Student: The target is a GNAT family acetyltransferase from Clostridia, with this sequence: MIDIKDVMPISFLKKEPFTGSYQGMRYRMEKSEIPLAENSEEKKIVLKICIWPQPFCFDKTDETKKTWETFEFSPEGLTQAVNWLNIKYKDEKERWTRD

The starting binder is an antibody Fv, with these chains: VH: EVQLVESGGGLVKPGGSLRLSCAASGFDFELYRMHWVRQTPEKRLEWVATIYPYLGNTYFPDSVKGRFTISRDNAKNSLYLQMNSLRAEDTAVYYCARDLGTYYGLYDDAMEVWGQGTTVTVSS VL: DIVMTQTPLSLSVTPGQPASISCKSSQRLLDDLGDNQLNWYLQKPGQSPQLLIYYGSNRASGVPDRFSGSGSGTDFTLKISRVEAEDVGVYYCMQTEAFPYTFGGGTKVEIK

Folding the sequences together gives this model.
């Protein structure tokens, strides 16, 4: 399973995205913005996660193979993101194996 | 009590090498981002290196990149700075410093705890 | 690199009087989360630096409330409401918005 120590902390993610992998599941964590409300000019900072199957990097992977999810940009949100990664790994195991 | 103690400074010729050590005590060393900062004879402070816990990503200014290496040994509660190809401008008091927050915290990037420093003199 | 400029270079203060130190950065230090990536340190004579203020205005543990930080973006101020003899030393600002982290040149505070 992915442990919280296997990813970079929020203090790192404030400045740079982080890319990791676990047994054929690749993932990217990044700071991002969403509108506070529909049509609002005000923005909320969030933790945005992408997962996709091996073997290609984020930039070379077809967008239809990517799954996105959003969490609070906080230590608690990062913990929830790691839990989500582990759930997606277990629930979608055939997705992470090569043909 | 929280304590950082540097050692390994000395006099070295240009082009030489030194390895600085920082012994940490009184806190859970493995949780913290660690830094080296130096103070020149002119009393200017210069950031030298940062190392993250666990994954161990490192950062350096261009002035030392490629010449200096930062490392840690969590089993020994120790931080190291390997300095190669030393130059006269590397002459300084070298401090190790602990970041304000732990790995799990939101607020770090501030150097909350400092050692007493160790002096490196690079002179022919 | 972000250049940090401190003024004045030195200050001579009568005990009990206020002091004010300016730090200006060449780039904005306010991050996307609304935190100013600017810290203040004091180096007392013969000692290592010690953290006074982090993120522009937050006092570090054990720092007396006569110390306050203010400002945002590129202009920051450290104020000492009533200078005491133990406050002498060199004050440095430091930005942590971008690598390489950089310090100001220091402001020496003395008692006259």
């Amino acid at each position: 399973m992915i442990d919280i120590k296997d990813v970079m902390p929020i203090s790192f993610l404030k400045k740079e995205p982080f890319t990791g992998s676990y047994q054929g599941m690749r993932y990217r964590m990044e700071k991002s913005e969403i509108p506070l409300a529909e049509n609002s000019e005000e923005k909320k900072i969030v933790l945005k996660i992408c997962i996709w199957p091996q073997p290609f990097c984020f930039d070379k992977t077809d967008e239809t193979k990517k799954t996105w999810e959003t969490f609070e940009f906080s230590p608690e949100g990062l913990t929830q993101a790691v839990n989500w990664l582990n759930i997606k790994y277990k629930d979608e195991k055939e997705r992470w194996t090569r043909d | 009590e929280v304590q950082l103690v540097e050692s390994g400074g000395g006099l070295v010729k240009p082009g030489g090498s030194l390895r600085l050590s920082c012994a940490a005590s009184g806190f859970d060393f493995e949780l913290y981002r660690m830094h080296w900062v130096r103070q020149t004879p002119e009393k200017r402070l210069e950031w030298v290196a940062t190392i993250y816990p666990y994954l161990g990503n490192t950062y350096f200014p261009d002035s030392v990149k490629g010449r200096f290496t930062i490392s840690r040994d969590n089993a020994k509660n120790s931080l190291y700075l390997q300095m190669n190809s030393l130059r006269a401008e590397d002459t300084a008091v070298y401090y190790c410093a602990r970041d304000l927050g732990t790995y799990y915290g939101l607020y770090d990037d501030a150097m909350e705890v400092w050692g007493q420093g160790t002096t490196v003199t690079v002179s022919s | 690199d972000i250049v940090m400029t401190q003024t004045p270079l030195s200050l001579s203060v009568t005990p009990g009087q206020p002091a004010s130190i300016s730090c200006k950065s060449s780039q904005r230090l306010l991050d996307d989360l609304g935190d100013n990536q600017l810290n203040w340190y004091l180096q007392k004579p013969g000692q290592s630096p010690q953290l006074l203020i982090y993120y522009g205005s937050n006092r570090a543990s054990g720092v007396p409330d006569r110390f306050s930080g203010s400002g945002s973006g590129t202009d920051f101020t450290l104020k000492i409401s009533r200078v005491e003899a133990e406050d002498v030393g060199v004050y440095y600002c430091m930005q942590t918005e971008a690598f390489p982290y950089t310090f100001g040149g220091g402001t020496k505070v003395e008692i006259k």

Where do they meet?

Tutor: Mostly along target residues Ile4 to Phe18, numbering each chain sequentially rather than by an antibody scheme. Heavy-chain CDR-H2 covers a hydrophobic patch of target Val7, Met8, Pro9, Phe12 and Phe18, while CDR-H3 stretches from target Ile4 to Lys15 and reaches Pro75. The light chain meets target Lys14 and Lys15, along with Lys31, Glu33, Ile45 and Phe73. Every structure and binding outcome here is predicted, and nothing is measured.

Student: Each candidate is compared with its parent, the best design so far. What does heavy-chain Tyr59→Phe do?

Tutor: It scores level with the parent and is not kept. Removing this CDR-H2 hydroxyl ends a hydrogen bond to target Glu16, and the ring rests against target Phe12 instead. Heavy-chain Asp108 also loses its bond to target Ser11. The new packing may offset those losses.

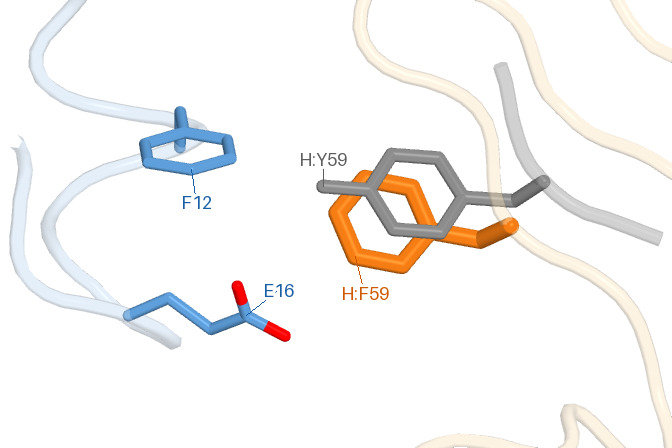
Heavy-chain Tyr59→Phe near target Phe12 and Glu16, with the old side chain gray, the new one orange and target residues blue. Only one of the repeated predictions is pictured each time, with dashes for its possible hydrogen bonds; the text goes by what most predictions agree on, which may be fewer bonds.

Student: What about heavy-chain Tyr104→Arg, in CDR-H3?

Tutor: That mutation is predicted to be damaging. Tyrosine lies against target Ile4, whereas arginine only grazes Ile4 and Pro75, and heavy-chain Leu106 loses its contact with target Pro75. A flexible, charged side chain probably suits these nonpolar neighbours less well than a ring.

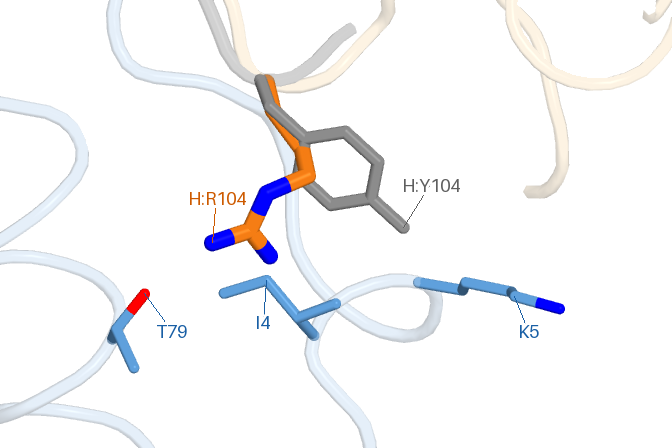
Heavy-chain Tyr104→Arg with target Ile4, Lys5 and Thr79.

Student: And heavy-chain Leu55→Tyr, in CDR-H2?

Tutor: It scores below the parent. Leucine nestles among target Asp6, Val7, Met8 and Phe18, and tyrosine keeps only Met8 and Phe18. Although heavy-chain Asn57 gains contact with target Phe12, the long, flat ring seems a poorer fit than the branched leucine.

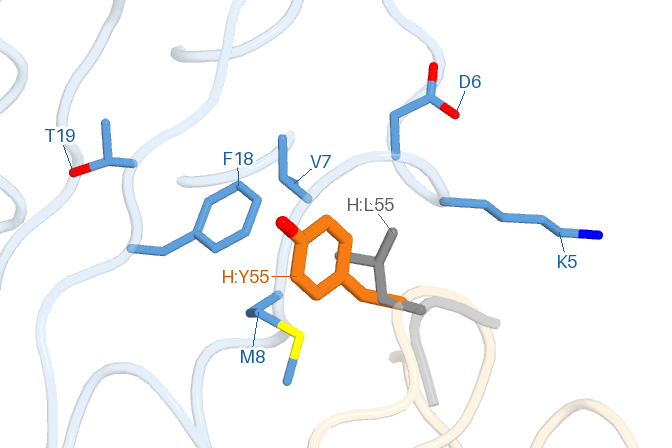
Heavy-chain Leu55→Tyr with target Asp6, Val7, Met8, Phe18 and their neighbours.

Student: How does light-chain Asp31→Gln fare?

Tutor: This candidate also falls below the parent. The CDR-L1 aspartate just brushes target Lys14, and glutamine has no lasting contact. Elsewhere, heavy-chain Arg33 gains a hydrogen bond to target Ser11, light-chain Phe99 and Tyr101 settle against target Lys15, and light-chain Asp32 escapes the like charge of target Glu33. Those shifts look helpful, so the contacts do not explain the decline.

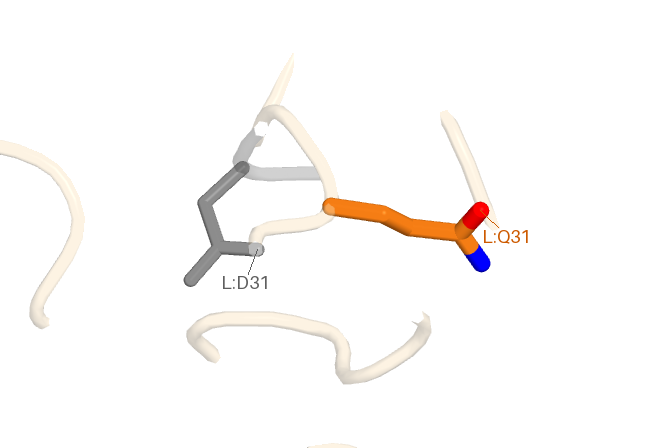
Light-chain Asp31→Gln, with the old binder laid onto the new pose.

Student: What happens with light-chain Tyr55→Phe, in CDR-L2?

Tutor: It is predicted to be tolerated, and the parent stays. Without the hydroxyl, a hydrogen bond to target Lys14 becomes a glancing contact. Target Lys15 trades a bond with light-chain Tyr101 for one with the light-chain Glu97 backbone. Heavy-chain Asn57 gains packing against target Phe12, while light-chain Asp32 loses packing against target Lys31. These changes may roughly cancel.

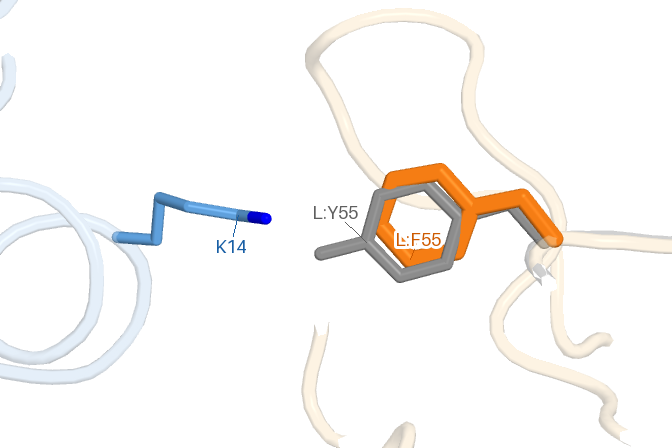
Light-chain Tyr55→Phe beside target Lys14.

Student: What does heavy-chain Asn57→Gly do in CDR-H2?

Tutor: It scores about the same and is not adopted. Asparagine leans on target Met8, which glycine hardly reaches. Apparently the asparagine side chain contributes little.

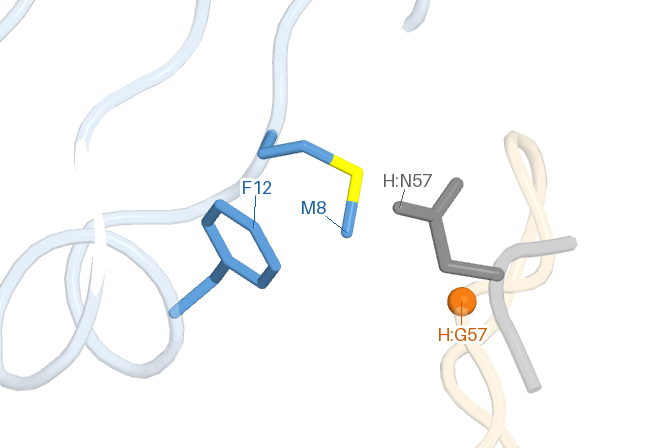
Heavy-chain Asn57→Gly with target Met8 and Phe12.

Student: And heavy-chain Leu55→Phe?

Tutor: That scores far below the parent. No reliable bound arrangement is predicted, so what replaces leucine's contacts with target Asp6, Val7, Met8 and Phe18 is unclear. Taken with the tyrosine result, it suggests that the trouble lies in the aromatic ring's size or shape, since phenylalanine has no hydroxyl to blame.

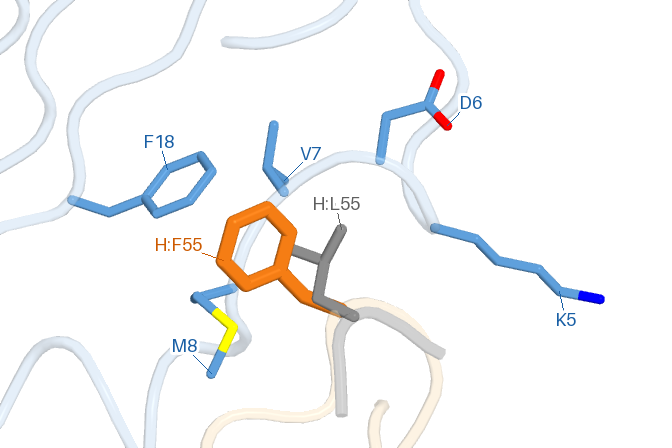
Heavy-chain Leu55→Phe with target Lys5, Asp6, Val7, Met8 and Phe18.

Student: What about heavy-chain Asn57→Lys?

Tutor: This mutation is predicted to be advantageous, and the candidate becomes the parent. Lysine keeps the contact with target Met8 and adds Phe12. Its charge sits at the end of a long hydrocarbon stem, which can lie across nonpolar side chains. That reach may explain why lysine helps where asparagine and glycine are interchangeable.

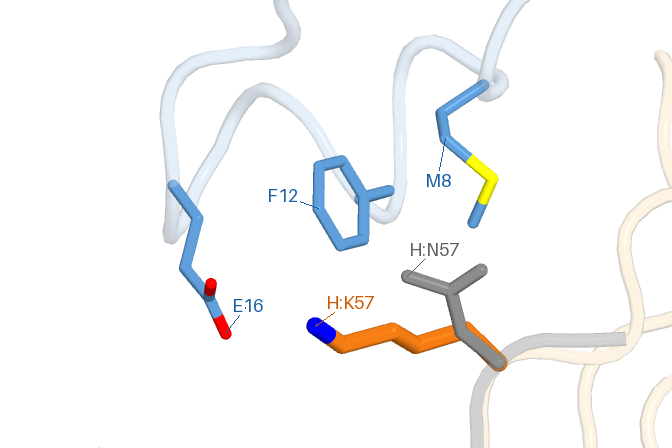
Heavy-chain Asn57→Lys with target Met8, Phe12 and Glu16.

Student: On that parent, how does heavy-chain Tyr54→Phe do?

Tutor: It comes out even, so tyrosine stays. Either ring at this CDR-H2 position rests against target Lys5, which suggests that the contact does not need the hydroxyl.

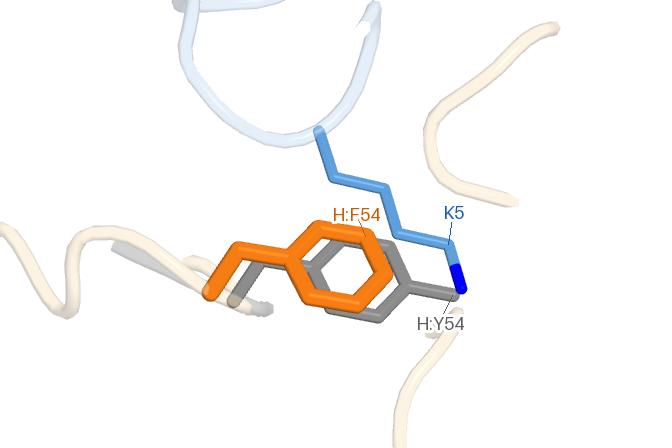
Heavy-chain Tyr54→Phe beside target Lys5.

Student: And heavy-chain Tyr104→Phe?

Tutor: It is predicted to be tolerated, without displacing the parent. Here the parent's tyrosine only skims target Ile4, Lys5 and Pro75, while phenylalanine sits against Ile4. Given the earlier arginine result, the position seems to prefer an uncharged ring, with or without a hydroxyl.

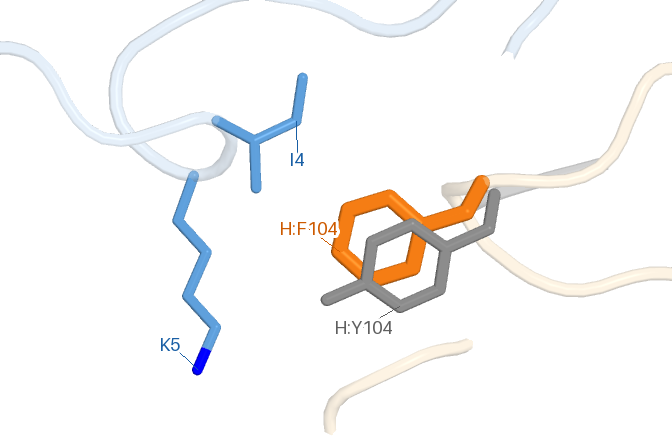
Heavy-chain Tyr104→Phe with target Ile4 and Lys5.

Student: What comes of heavy-chain Ala110→Ile, in CDR-H3?

Tutor: The candidate scores much like the parent and is set aside. Neither side chain makes sustained contact with the target. Heavy-chain Leu106 picks up a contact with target Lys14, but with no evident benefit.

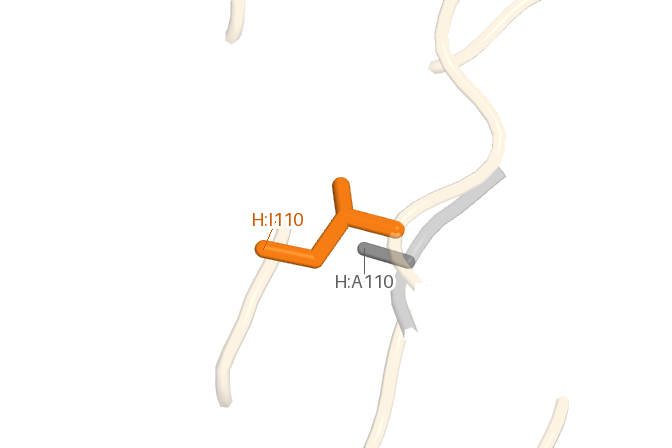
Heavy-chain Ala110→Ile in close-up.

Student: How about light-chain Asp32→Gln, in CDR-L1?

Tutor: The predicted effect is neutral, so aspartate remains. Aspartate forms a salt bridge with target Lys31 but also sits near the negative Glu33. Glutamine hydrogen-bonds to both and keeps the packing against target Ile45. Giving up an attraction and a repulsion together plausibly leaves little net change.

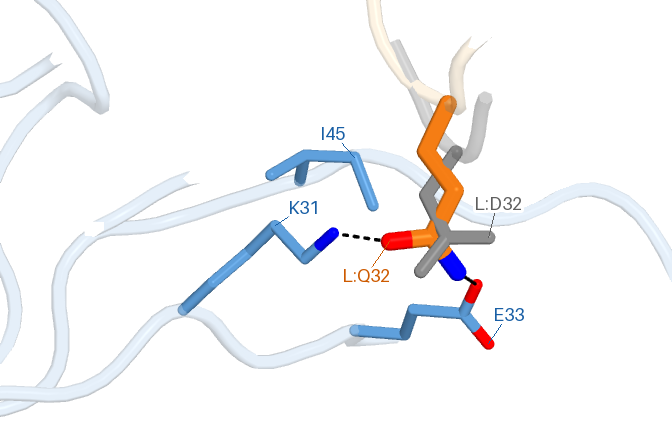
Light-chain Asp32→Gln with target Lys31, Glu33 and Ile45.

Student: And light-chain Gln37→Tyr, in the same loop?

Tutor: It scores above the parent and is carried forward alongside heavy-chain Lys57. Glutamine scarcely reaches target Lys14, whereas tyrosine hydrogen-bonds to it and lies against both Lys14 and Lys15. Tyrosine probably suits these lysines because it offers a ring for their stems and a hydroxyl for a polar partner. Neighbouring shifts may contribute: heavy-chain Leu106 gains contact with target Lys14 and the light-chain Glu97 backbone bonds to target Lys15, though light-chain Asp32 loses its packing against target Lys31.

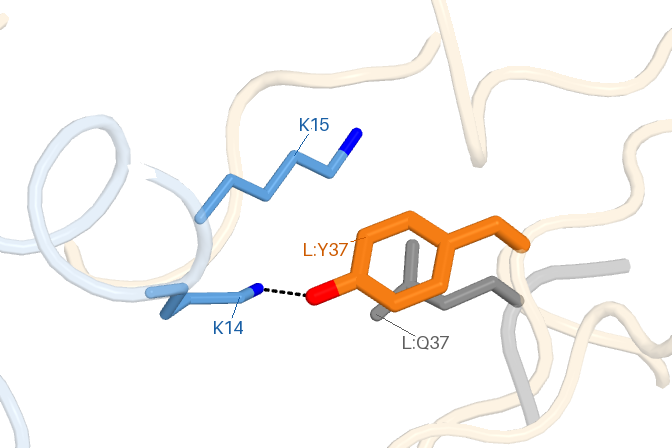
Light-chain Gln37→Tyr with target Lys14 and Lys15.

Student: What does heavy-chain Tyr54→Phe do in this background?

Tutor: Again it scores level and is not kept. Both rings contact target Lys5. Heavy-chain Tyr104 loses its packing against target Ile4, and light-chain Tyr55 its hydrogen bond to target Lys14, so neither interaction appears essential here.

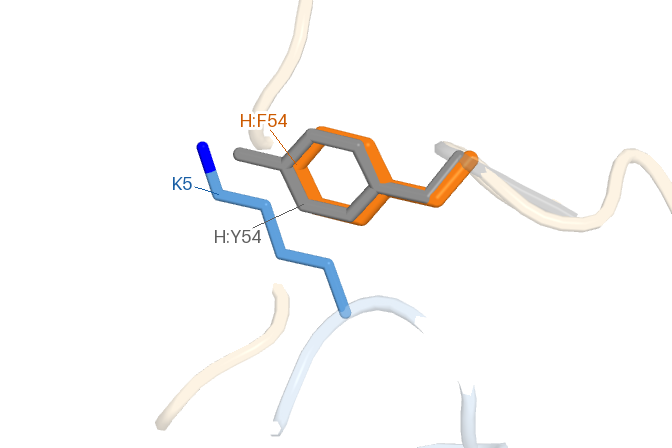
Heavy-chain Tyr54→Phe with target Lys5.

Student: What about heavy-chain Asp99→Lys, in CDR-H3?

Tutor: It is predicted to be severely damaging. Aspartate has no stable contact with the target, and lysine only brushes Ser11. However, target Ser11 switches its hydrogen bond from heavy-chain Asp108 to heavy-chain Arg33, and heavy-chain Leu106 loses contact with target Lys14. Those contacts vary harmlessly in other candidates, so they hardly explain so large a drop. The aspartate may support the loop's shape, or reversing its charge may be costly against a lysine-rich site.

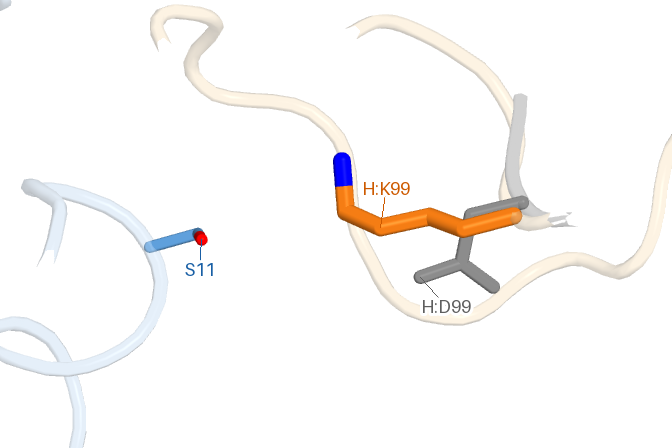
Heavy-chain Asp99→Lys near target Ser11.

Student: How does light-chain Glu97→Ile fare, in CDR-L3?

Tutor: It is predicted to be tolerated, leaving the parent in place. The backbone hydrogen bond to target Lys15 gives way to a faint contact. That bond seems dispensable, perhaps because the lysine has other partners.

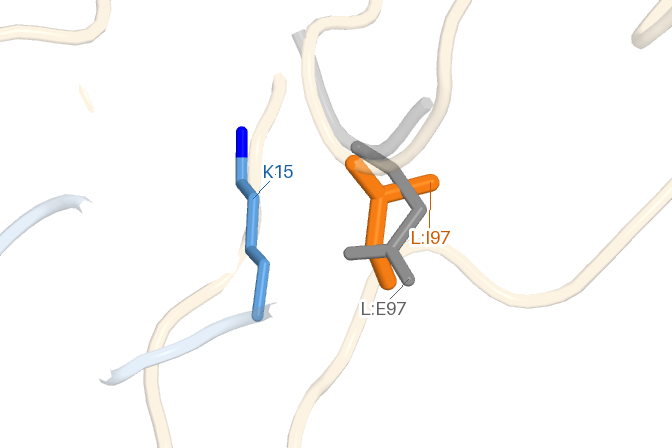
Light-chain Glu97→Ile beside target Lys15.

Student: And heavy-chain Tyr103→Trp, in CDR-H3?

Tutor: This candidate scores below the parent. Tyrosine hydrogen-bonds to the backbone of target Val7 while lying against Met8 and Pro9. Tryptophan touches all three but loses the bond. The larger ring apparently cannot make up for a well-placed hydroxyl.

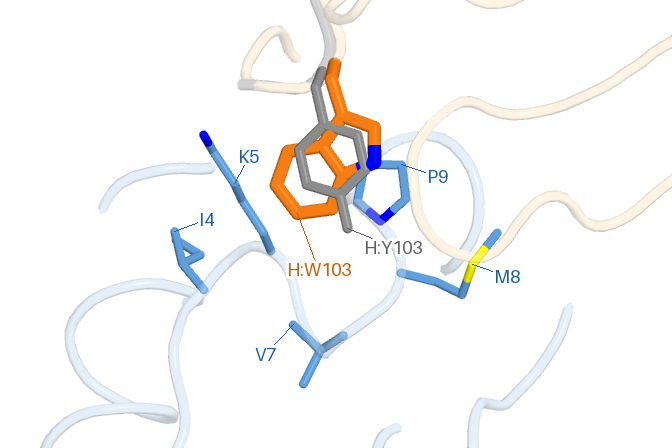
Heavy-chain Tyr103→Trp with target Ile4, Lys5, Val7, Met8 and Pro9.

Student: Which design is best overall?

Tutor: The one carrying heavy-chain Asn57→Lys and light-chain Gln37→Tyr. It scores far above the starting design, and its interface is predicted with confidence.

Its sequence is: VH: EVQLVESGGGLVKPGGSLRLSCAASGFDFELYRMHWVRQTPEKRLEWVATIYPYLGKTYFPDSVKGRFTISRDNAKNSLYLQMNSLRAEDTAVYYCARDLGTYYGLYDDAMEVWGQGTTVTVSS VL: DIVMTQTPLSLSVTPGQPASISCKSSQRLLDDLGDNYLNWYLQKPGQSPQLLIYYGSNRASGVPDRFSGSGSGTDFTLKISRVEAEDVGVYYCMQTEAFPYTFGGGTKVEIK

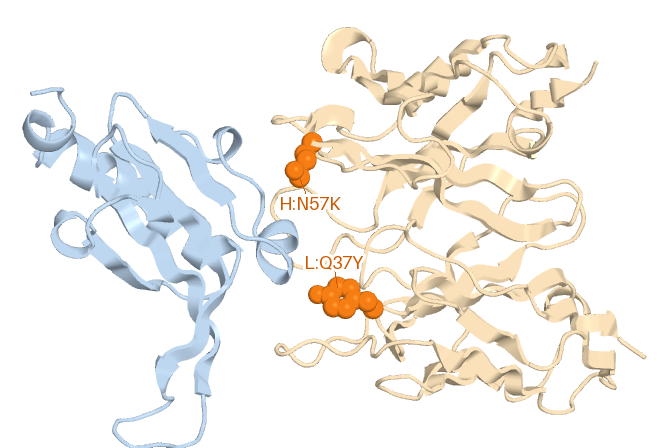
The whole final complex, with the target pale blue, the binder pale orange and the side chains that differ from the start as orange spheres.

Student: So what does this target want from a binder?

Tutor: The predictions favor close coverage of two areas. On the hydrophobic patch around target Met8, Pro9 and Phe12, they favor a branched leucine at heavy-chain 55, a long lysine at heavy-chain 57, and a tyrosine at heavy-chain 103 that bonds to the target backbone. At target Lys14 and Lys15, they favor a tyrosine at light-chain 37, combining packing with a hydrogen bond. Heavy-chain Tyr52, Leu106, Asp108 and Asp109 and light-chain Leu33 and Thr96 also form part of the modelled interface, though no mutation tests them.

There is predicted freedom elsewhere. Tyrosine or phenylalanine serves at heavy-chain 54, 59 and 104 and light-chain 55, glutamine at light-chain 32, and isoleucine at heavy-chain 110 or light-chain 97, each taken singly.

The predictions argue against aromatic rings at heavy-chain 55, tryptophan at heavy-chain 103 and arginine at heavy-chain 104. They also favor keeping light-chain Asp31 and especially heavy-chain Asp99, even though these make little or no contact with the target.